# A minibinder against UPF0235 protein GXY02_03690

A lone tryptophan, lying on a strand beside an arginine-rich loop, marks this site on UPF0235 protein GXY02_03690 from an Actinomycetota bacterium.

Target sequence: MTQTRDGGLSLAVWVTPGAQRSALAGVVDGRLRVRLAAPPVEGRANAELVRFVAQELRVTPRAVSLSAGGRSRRKLLHVAGVTLDDARRRLGL

The starting minibinder, 89 residues long: QISIDDFEISARVSDDGAIVFSFSVEGEKYSSYPSFKKFFKKHPELFDAFLELAEKKFLEAAEEGFEDEEDAEEAASDTKYILIEAVNQ

Predicted structure:
Amino acid sequence: MTQTRDGGLSLAVWVTPGAQRSALAGVVDGRLRVRLAAPPVEGRANAELVRFVAQELRVTPRAVSLSAGGRSRRKLLHVAGVTLDDARRRLGL
Amino acid sequence: QISIDDFEISARVSDDGAIVFSFSVEGEKYSSYPSFKKFFKKHPELFDAFLELAEKKFLEAAEEGFEDEEDAEEAASDTKYILIEAVNQ
Repeated sequence: MTQTRDGGLSLAVWVTPGAQRSALAGVVDGRLRVRLAAPPVEGRANAELVRFVAQELRVTPRAVSLSAGGRSRRKLLHVAGVTLDDARRRLGL
Repeated sequence: QISIDDFEISARVSDDGAIVFSFSVEGEKYSSYPSFKKFFKKHPELFDAFLELAEKKFLEAAEEGFEDEEDAEEAASDTKYILIEAVNQ
């Protein structure tokens, strides 16, 4: 998790879709693990990831974007309007 | 009497990285985690053998759908444990 030049946040995650509820699942090898309550249908897991991260960081969903990952379970998110210190506190890191 | 050889499992990777799967047995198709739970509560003796077969199918699908072999292995394992959690709830 790193601060970007524009003052936002770059967040690397590993996603596990199909969980009963969305939840943070710790950090492994420097990557945040996220369980997602999303049925395995087109576009639902990525949308839930954006929604859940926005909720946890207390930003609007429009502040969260998927920078990389697409089909991969390795996702890279950009989050506007949150500092690294605030993000660590809000994610329990 | 249902045998593990009677199962037909289909799996694929969705556009956002989920492993989507279903199975058919005795002419019935099961395609949701609640339906998997219902089936294996009725047939608990088949679950361990099914998990072994399903994980092989998850890995085959993941190897085709993901670029990275290690990611495919982890995704298949993740999906196996999601299934275990769903059935044992």

All structures and binding effects here come from calculation, not experiment. Each step changes binder residues in the current lead, the best design so far, and is judged against it.

## Helix 3 and the arginine-rich loop

Step 1. Binder Phe66 rests on target Ser72 and Arg73, and binder Thr79, in helix 3, hydrogen-bonds to that arginine. What do F66Q and T79V do?

Prediction: The variant is expected to be a much weaker binder, with no reliable placement on the target. Losing both an aromatic ring and a hydroxyl may leave the arginine poorly supported.

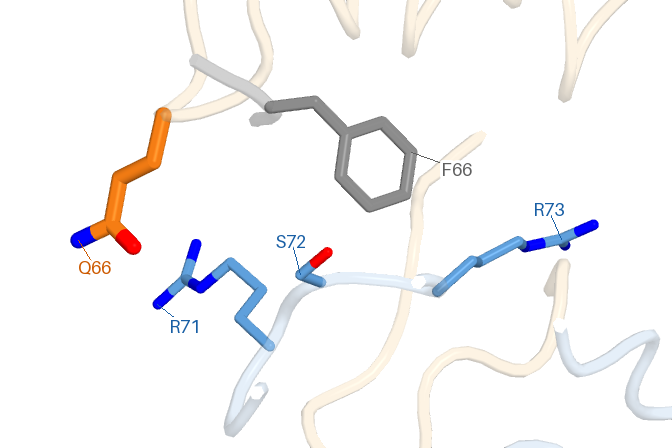
F66Q overlaid on the earlier pose, with the old side chain gray, the new one orange, and target Arg71, Ser72 and Arg73 blue. These views use one predicted model apiece and draw its polar contacts as dashes; the text goes by what most predictions agree on, which may be fewer bonds.

Step 2. Binder Asp71 pairs with target Arg74 and touches Trp14; binder Asp78 pairs with target Arg73 and hydrogen-bonds to Trp14 and Thr16. What follows from D71E and D78V?

Prediction: A much weaker binder is expected, and its position is uncertain. Valine can form neither the salt bridge nor the side-chain hydrogen bonds, a plausible cause.

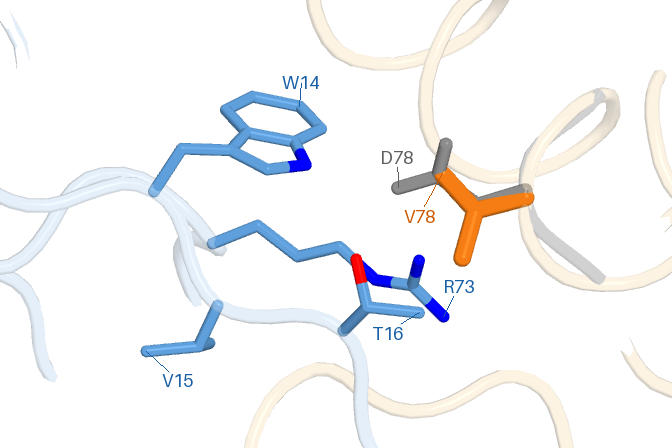
D78V overlaid on the earlier pose, near target Trp14, Thr16 and Arg73.

Step 3. Binder Val13, in strand 1, touches target Arg71, while binder Ile82, in helix 3, covers target Thr16, Gly18 and Ala19. How do V13D and I82W fare?

Prediction: This pair is expected to give a far weaker binder, lacking a dependable pose. Tryptophan may be too bulky so near the target backbone, though the new charge could also contribute.

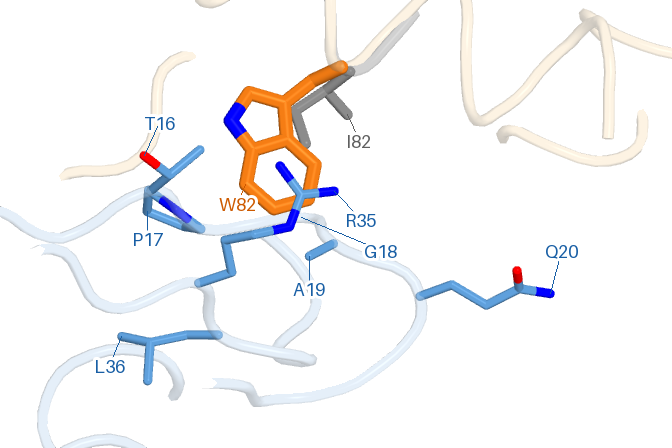
I82W overlaid on the earlier pose, near target Thr16, Gly18 and Ala19.

Step 4. Binder Tyr33, in helix 1, grazes target Gly18, and binder Asp78 and Thr79 both hold target Arg73. What about Y33F, D78A and T79S?

Prediction: The design is expected to be a much weaker binder. No convincing complex emerges. Serine keeps a hydroxyl, so the missing carboxylate seems the likelier cost.

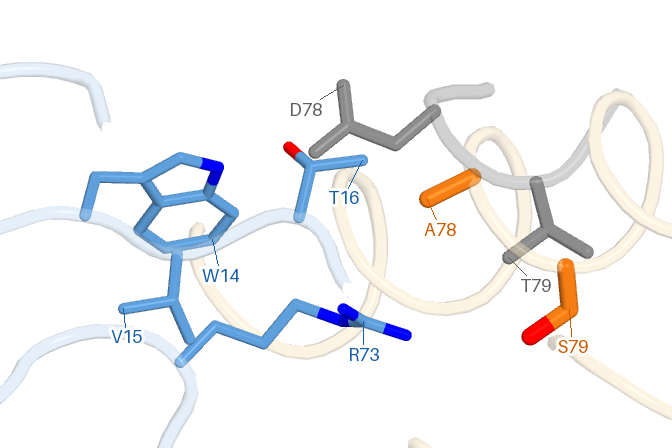
D78A and T79S beside target Trp14, Thr16 and Arg73.

## The turn into strand 2 and the nearby helices

Step 5. The backbone of binder Gly17 hydrogen-bonds to target Arg71 and Arg73, and binder Ala18 sits against target Pro17 and Pro40. What do G17Q and A18L bring?

Prediction: Expect a far weaker binder, without a settled position. Larger side chains may prevent the close approach that backbone hydrogen bonds need.

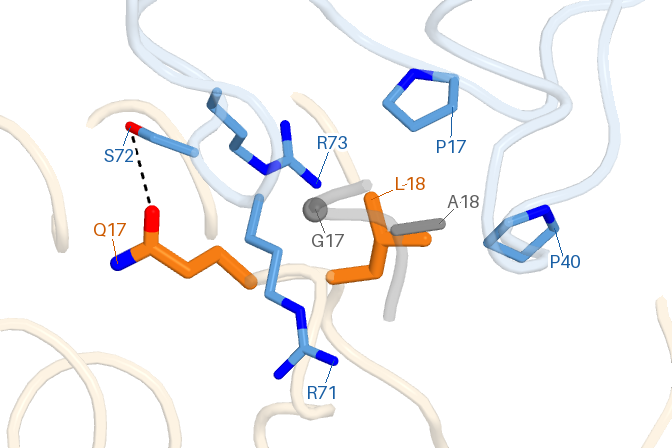
G17Q and A18L among target Pro17, Pro40, Arg71 and Arg73.

Step 6. In helix 3, binder Asp71 meets target Trp14 and Arg74, and binder Ala75 lies against target Arg73. How do D71E and A75M compare?

Prediction: The result is expected to be a much weaker binder, and it cannot be placed reliably. Methionine may crowd the arginine where alanine leaves room.

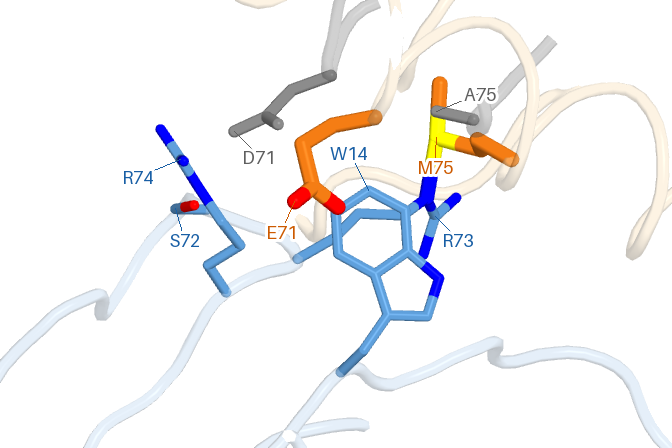
D71E and A75M near target Trp14, Arg73 and Arg74.

Step 7. Binder Ser14 skims target Arg71, binder Asp16 hydrogen-bonds from its loop to the target backbone at Gly43 through Asn46, and binder Glu85 pairs with target Arg35. What happens with S14D, D16E and E85Y?

Prediction: A far weaker binder is expected, with no clear docking. Glutamate may overreach a backbone pocket suited to aspartate, and tyrosine gives up a salt bridge.

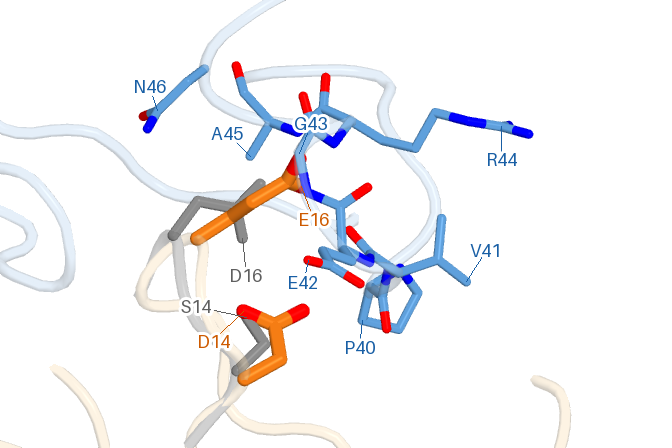
D16E and S14D overlaid on the earlier pose, by target Pro40 through Asn46.

Step 8. Binder Asp15 pairs with target Arg71, binder Ala18 touches target Pro17 and Pro40, and binder Ile82 covers the patch around target Thr16. What of D15E, A18F and I82T?

Prediction: Together they are expected to make a much weaker binder, its pose unresolved. Phenylalanine could crowd the prolines, while threonine offers less nonpolar surface than isoleucine.

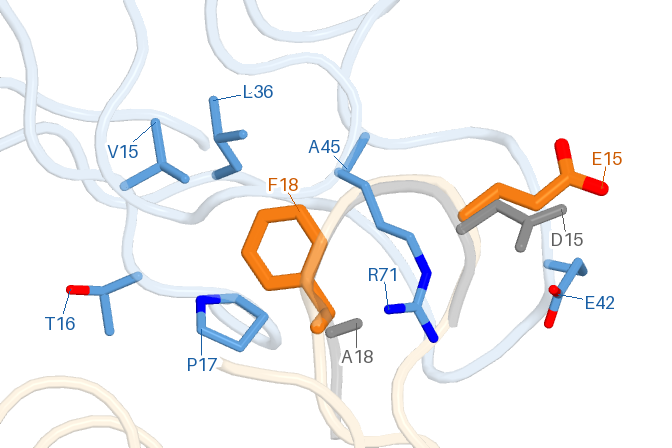
A18F and D15E near target Pro17, Glu42 and Arg71.

Step 9. Binder Tyr33 hardly reaches target Gly18, while binder Thr79 hydrogen-bonds to target Arg73. Where do Y33M and T79G lead?

Prediction: This variant is expected to be a weaker binder. Its Met33 touches target Pro40, but its Gly79 has no lasting contact. Glycine removes the hydroxyl and may also loosen helix 3.

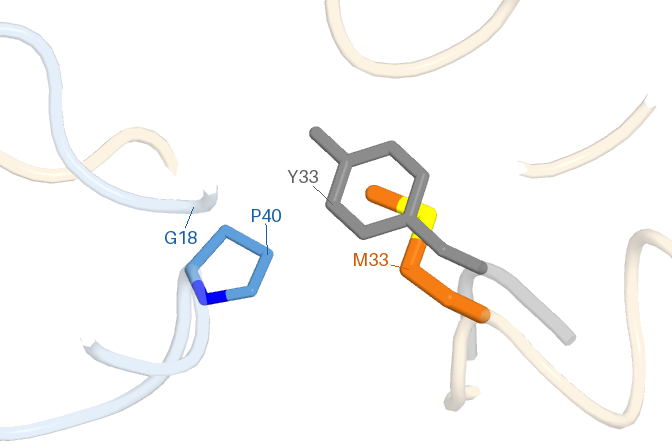
Y33M with target Gly18 and Pro40.

## The proline loop and the tryptophan face

Step 10. Binder Phe21 in strand 2 and Glu45 in helix 2 lack steady contacts; binder Asp71 meets target Trp14 and Arg74. What do F21Y, E45D and D71E do?

Prediction: The design is expected to be a stronger binder and becomes the current lead. Its Glu71 hydrogen-bonds to target Ser72 and the Arg73 backbone. Its Tyr21 rests on target Pro40, with a hydrogen bond between their backbones, while its Asp45 stays uninvolved. Glutamate's longer reach may help, which would point to the accompanying changes in steps 2 and 6, but no change is isolated.

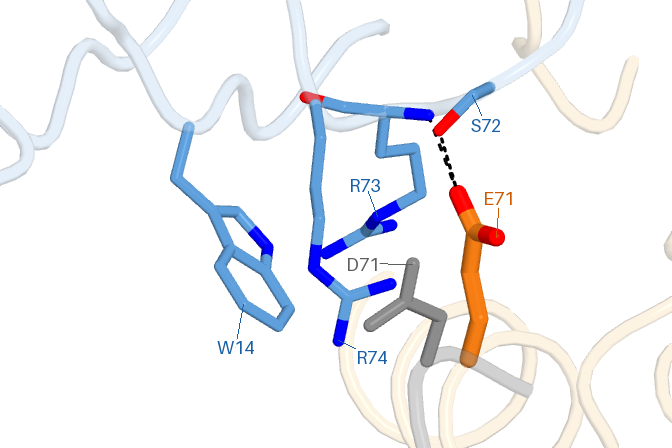
D71E beside target Trp14, Ser72, Arg73 and Arg74.

Step 11. Binder Phe36, in helix 1, leans on target Pro40, and binder Ala86, in helix 3, brushes target Gln20. How do F36Y and A86E fare?

Prediction: A much weaker binder is expected, with no trustworthy arrangement. Both changes add polar groups, which may be costly to shield from water.

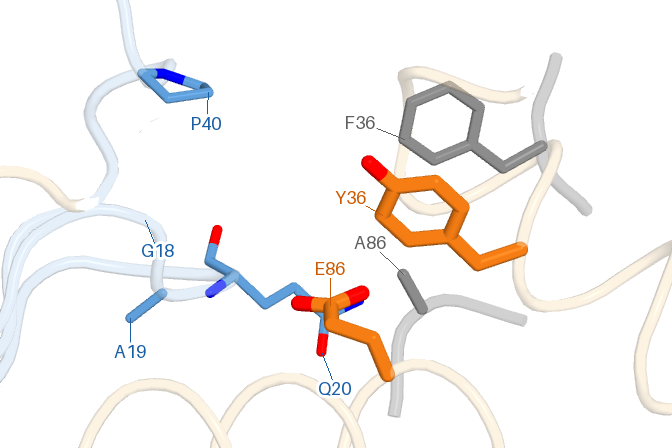
A86E and F36Y near target Gln20 and Pro40.

Step 12. Binder Tyr33 now hydrogen-bonds to the backbone of target Gly18 and touches Gln20 and Pro40; binder Asp78 engages target Thr16 and Arg73. What follows from Y33K and D78S?

Prediction: The pair is expected to yield a far weaker binder that finds no definite position. Adding a positive charge while removing a negative one probably suits this arginine-rich site poorly.

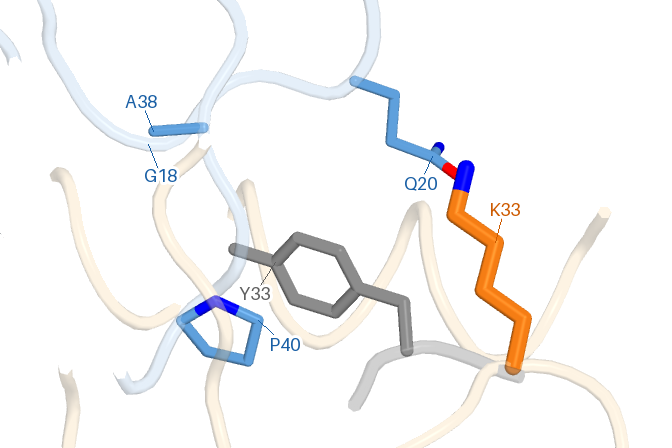
Y33K overlaid on the earlier pose, near target Gly18, Gln20 and Pro40.

Step 13. Binder Ser14 lightly touches target Gly43 and Arg71, and binder Asp78 pairs with target Arg73. What about S14R and D78K?

Prediction: Expect a much weaker binder, its placement uncertain. Both new side chains are positive and likely repel the target's arginines.

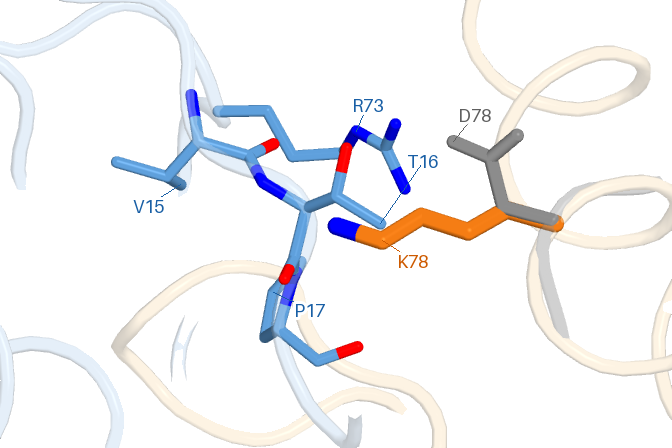
D78K overlaid on the earlier pose, near target Thr16 and Arg73.

Step 14. Binder Tyr21 contacts target Pro40, and binder Ala86 just reaches target Gln20. What happens with Y21Q and A86T?

Prediction: This version is expected to be a stronger binder, and both changes carry forward. Neither new residue holds a steady contact. Binder Asp15 and Asp16 gain hydrogen bonds to target Glu42 and Arg44, respectively, while binder Val20, Tyr33 and Phe36 lose contacts. The binder may settle differently, but the contacts do not clearly explain the gain.

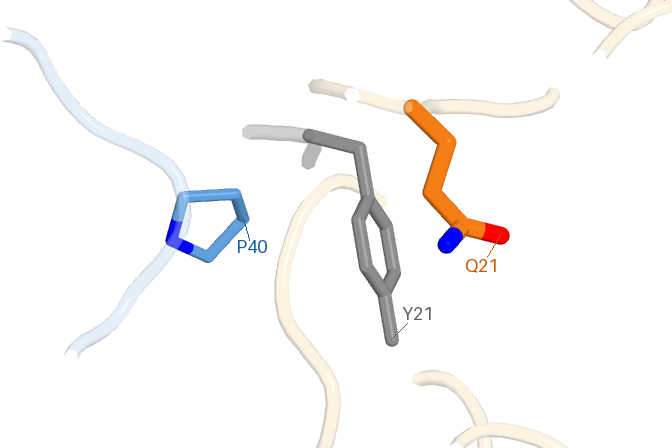
Y21Q beside target Pro40.

Step 15. The backbone of binder Val13 hydrogen-bonds to target Arg71, binder Ser14 touches target Glu42, and binder Asp78 links target Trp14, Thr16 and Arg73. What do V13E, S14E and D78Q bring?

Prediction: They are expected to produce a far weaker binder, with no credible pose. Glutamine cannot keep the salt bridge, and binder Glu14 may repel target Glu42.

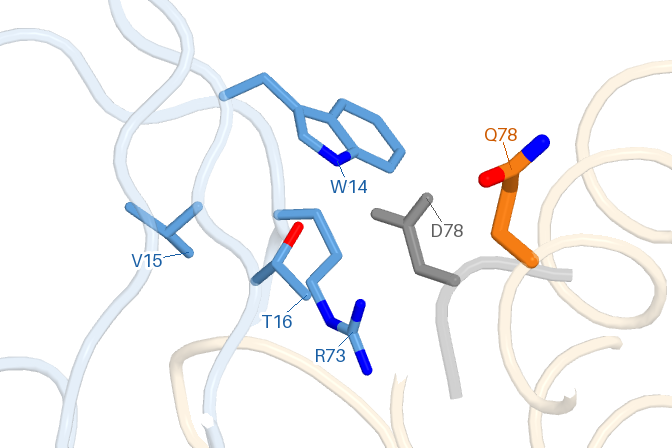
D78Q overlaid on the earlier pose, near target Trp14, Thr16 and Arg73.

Step 16. Binder His43, in a loop, has no regular target partner; binder Glu71 hydrogen-bonds to target Ser72 and the Arg73 backbone. How do H43N and E71D compare?

Prediction: A weaker binder is expected. Binder Asp71 pairs with target Arg74, but those hydrogen bonds disappear, as does the salt bridge from binder Asp68 to the same arginine. With step 10, this suggests that the longer acid fits better.

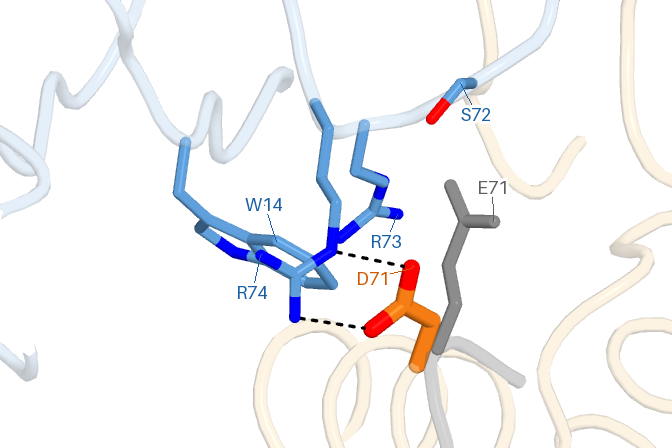
E71D among target Trp14, Ser72, Arg73 and Arg74.

## Strand 2 against the prolines

Step 17. Binder Ala18 touches target Pro17, while binder Gln21 has no stable contact. What of A18D and Q21Y?

Prediction: The variant is expected to be a much weaker binder. Its Asp18 still touches target Pro17, and its Tyr21 gains no partner. Binder Gly17 loses its backbone bond to target Arg71, and binder Phe66 leaves target Ser72. The pair may shift the binder, though the changed residues' own contacts do not show why.

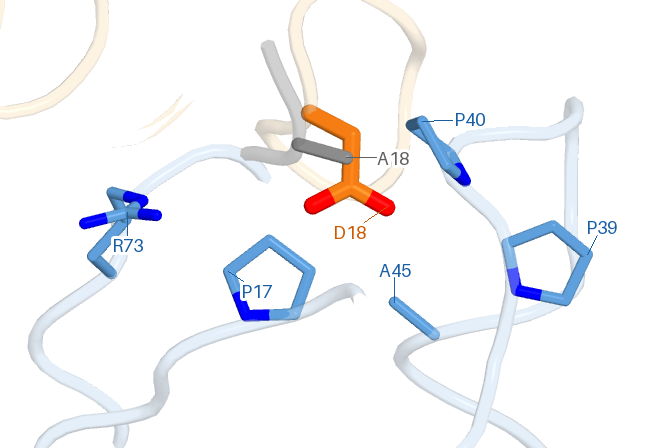
A18D near target Pro17, Pro40 and Arg73.

Step 18. Binder Ala18 touches target Pro17, and binder Val20 lies on target Pro40. What do A18D and V20I do?

Prediction: This design is expected to be a stronger binder and takes over as the current lead. Its Asp18 keeps the proline contact, and its Ile20 spans target Pro40 and Val41. The added nonpolar contact may help. A18D also appears in step 17, so the accompanying change evidently matters.

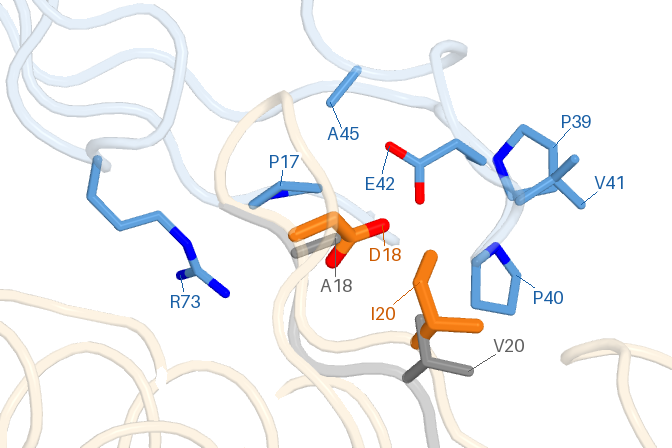
A18D and V20I near target Pro17, Pro40 and Val41.

## The whole interface

The best design, from step 18, carries A18D, V20I, F21Q, E45D, D71E and A86T, and is expected to be a far stronger binder than the start.

Its sequence: QISIDDFEISARVSDDGDIIQSFSVEGEKYSSYPSFKKFFKKHPDLFDAFLELAEKKFLEAAEEGFEDEEEAEEAASDTKYILIETVNQ

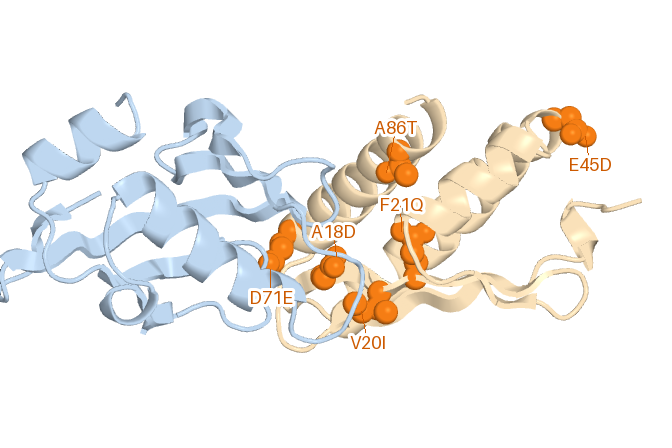
The final complex, with the target pale blue, the binder pale orange and side chains that differ from the start as orange spheres.

The predictions favor an acidic helix 3 facing the target's tryptophan and arginines. Binder Asp78 links target Trp14, Thr16 and Arg73, and binder Glu71 reaches target Ser72 through Arg74. Binder Glu74 and Glu85 pair with target Arg33 and Arg35, respectively. Around these acids, the favored binder keeps a small Ala75, a hydroxyl on Thr79, and nonpolar Phe66 and Ile82.

At the turn into strand 2, the predictions favor binder Asp15 by target Arg71, a short binder Asp16 against the target backbone, and a compact binder Gly17. Further along, nonpolar binder Ile20 covers target Pro40 and Val41.

They argue against replacing binder Asp78, adding positive charge near the arginines, or putting bulky side chains at binder positions 17, 18, 75 and 82. Because every step combines changes, each of these preferences remains an inference.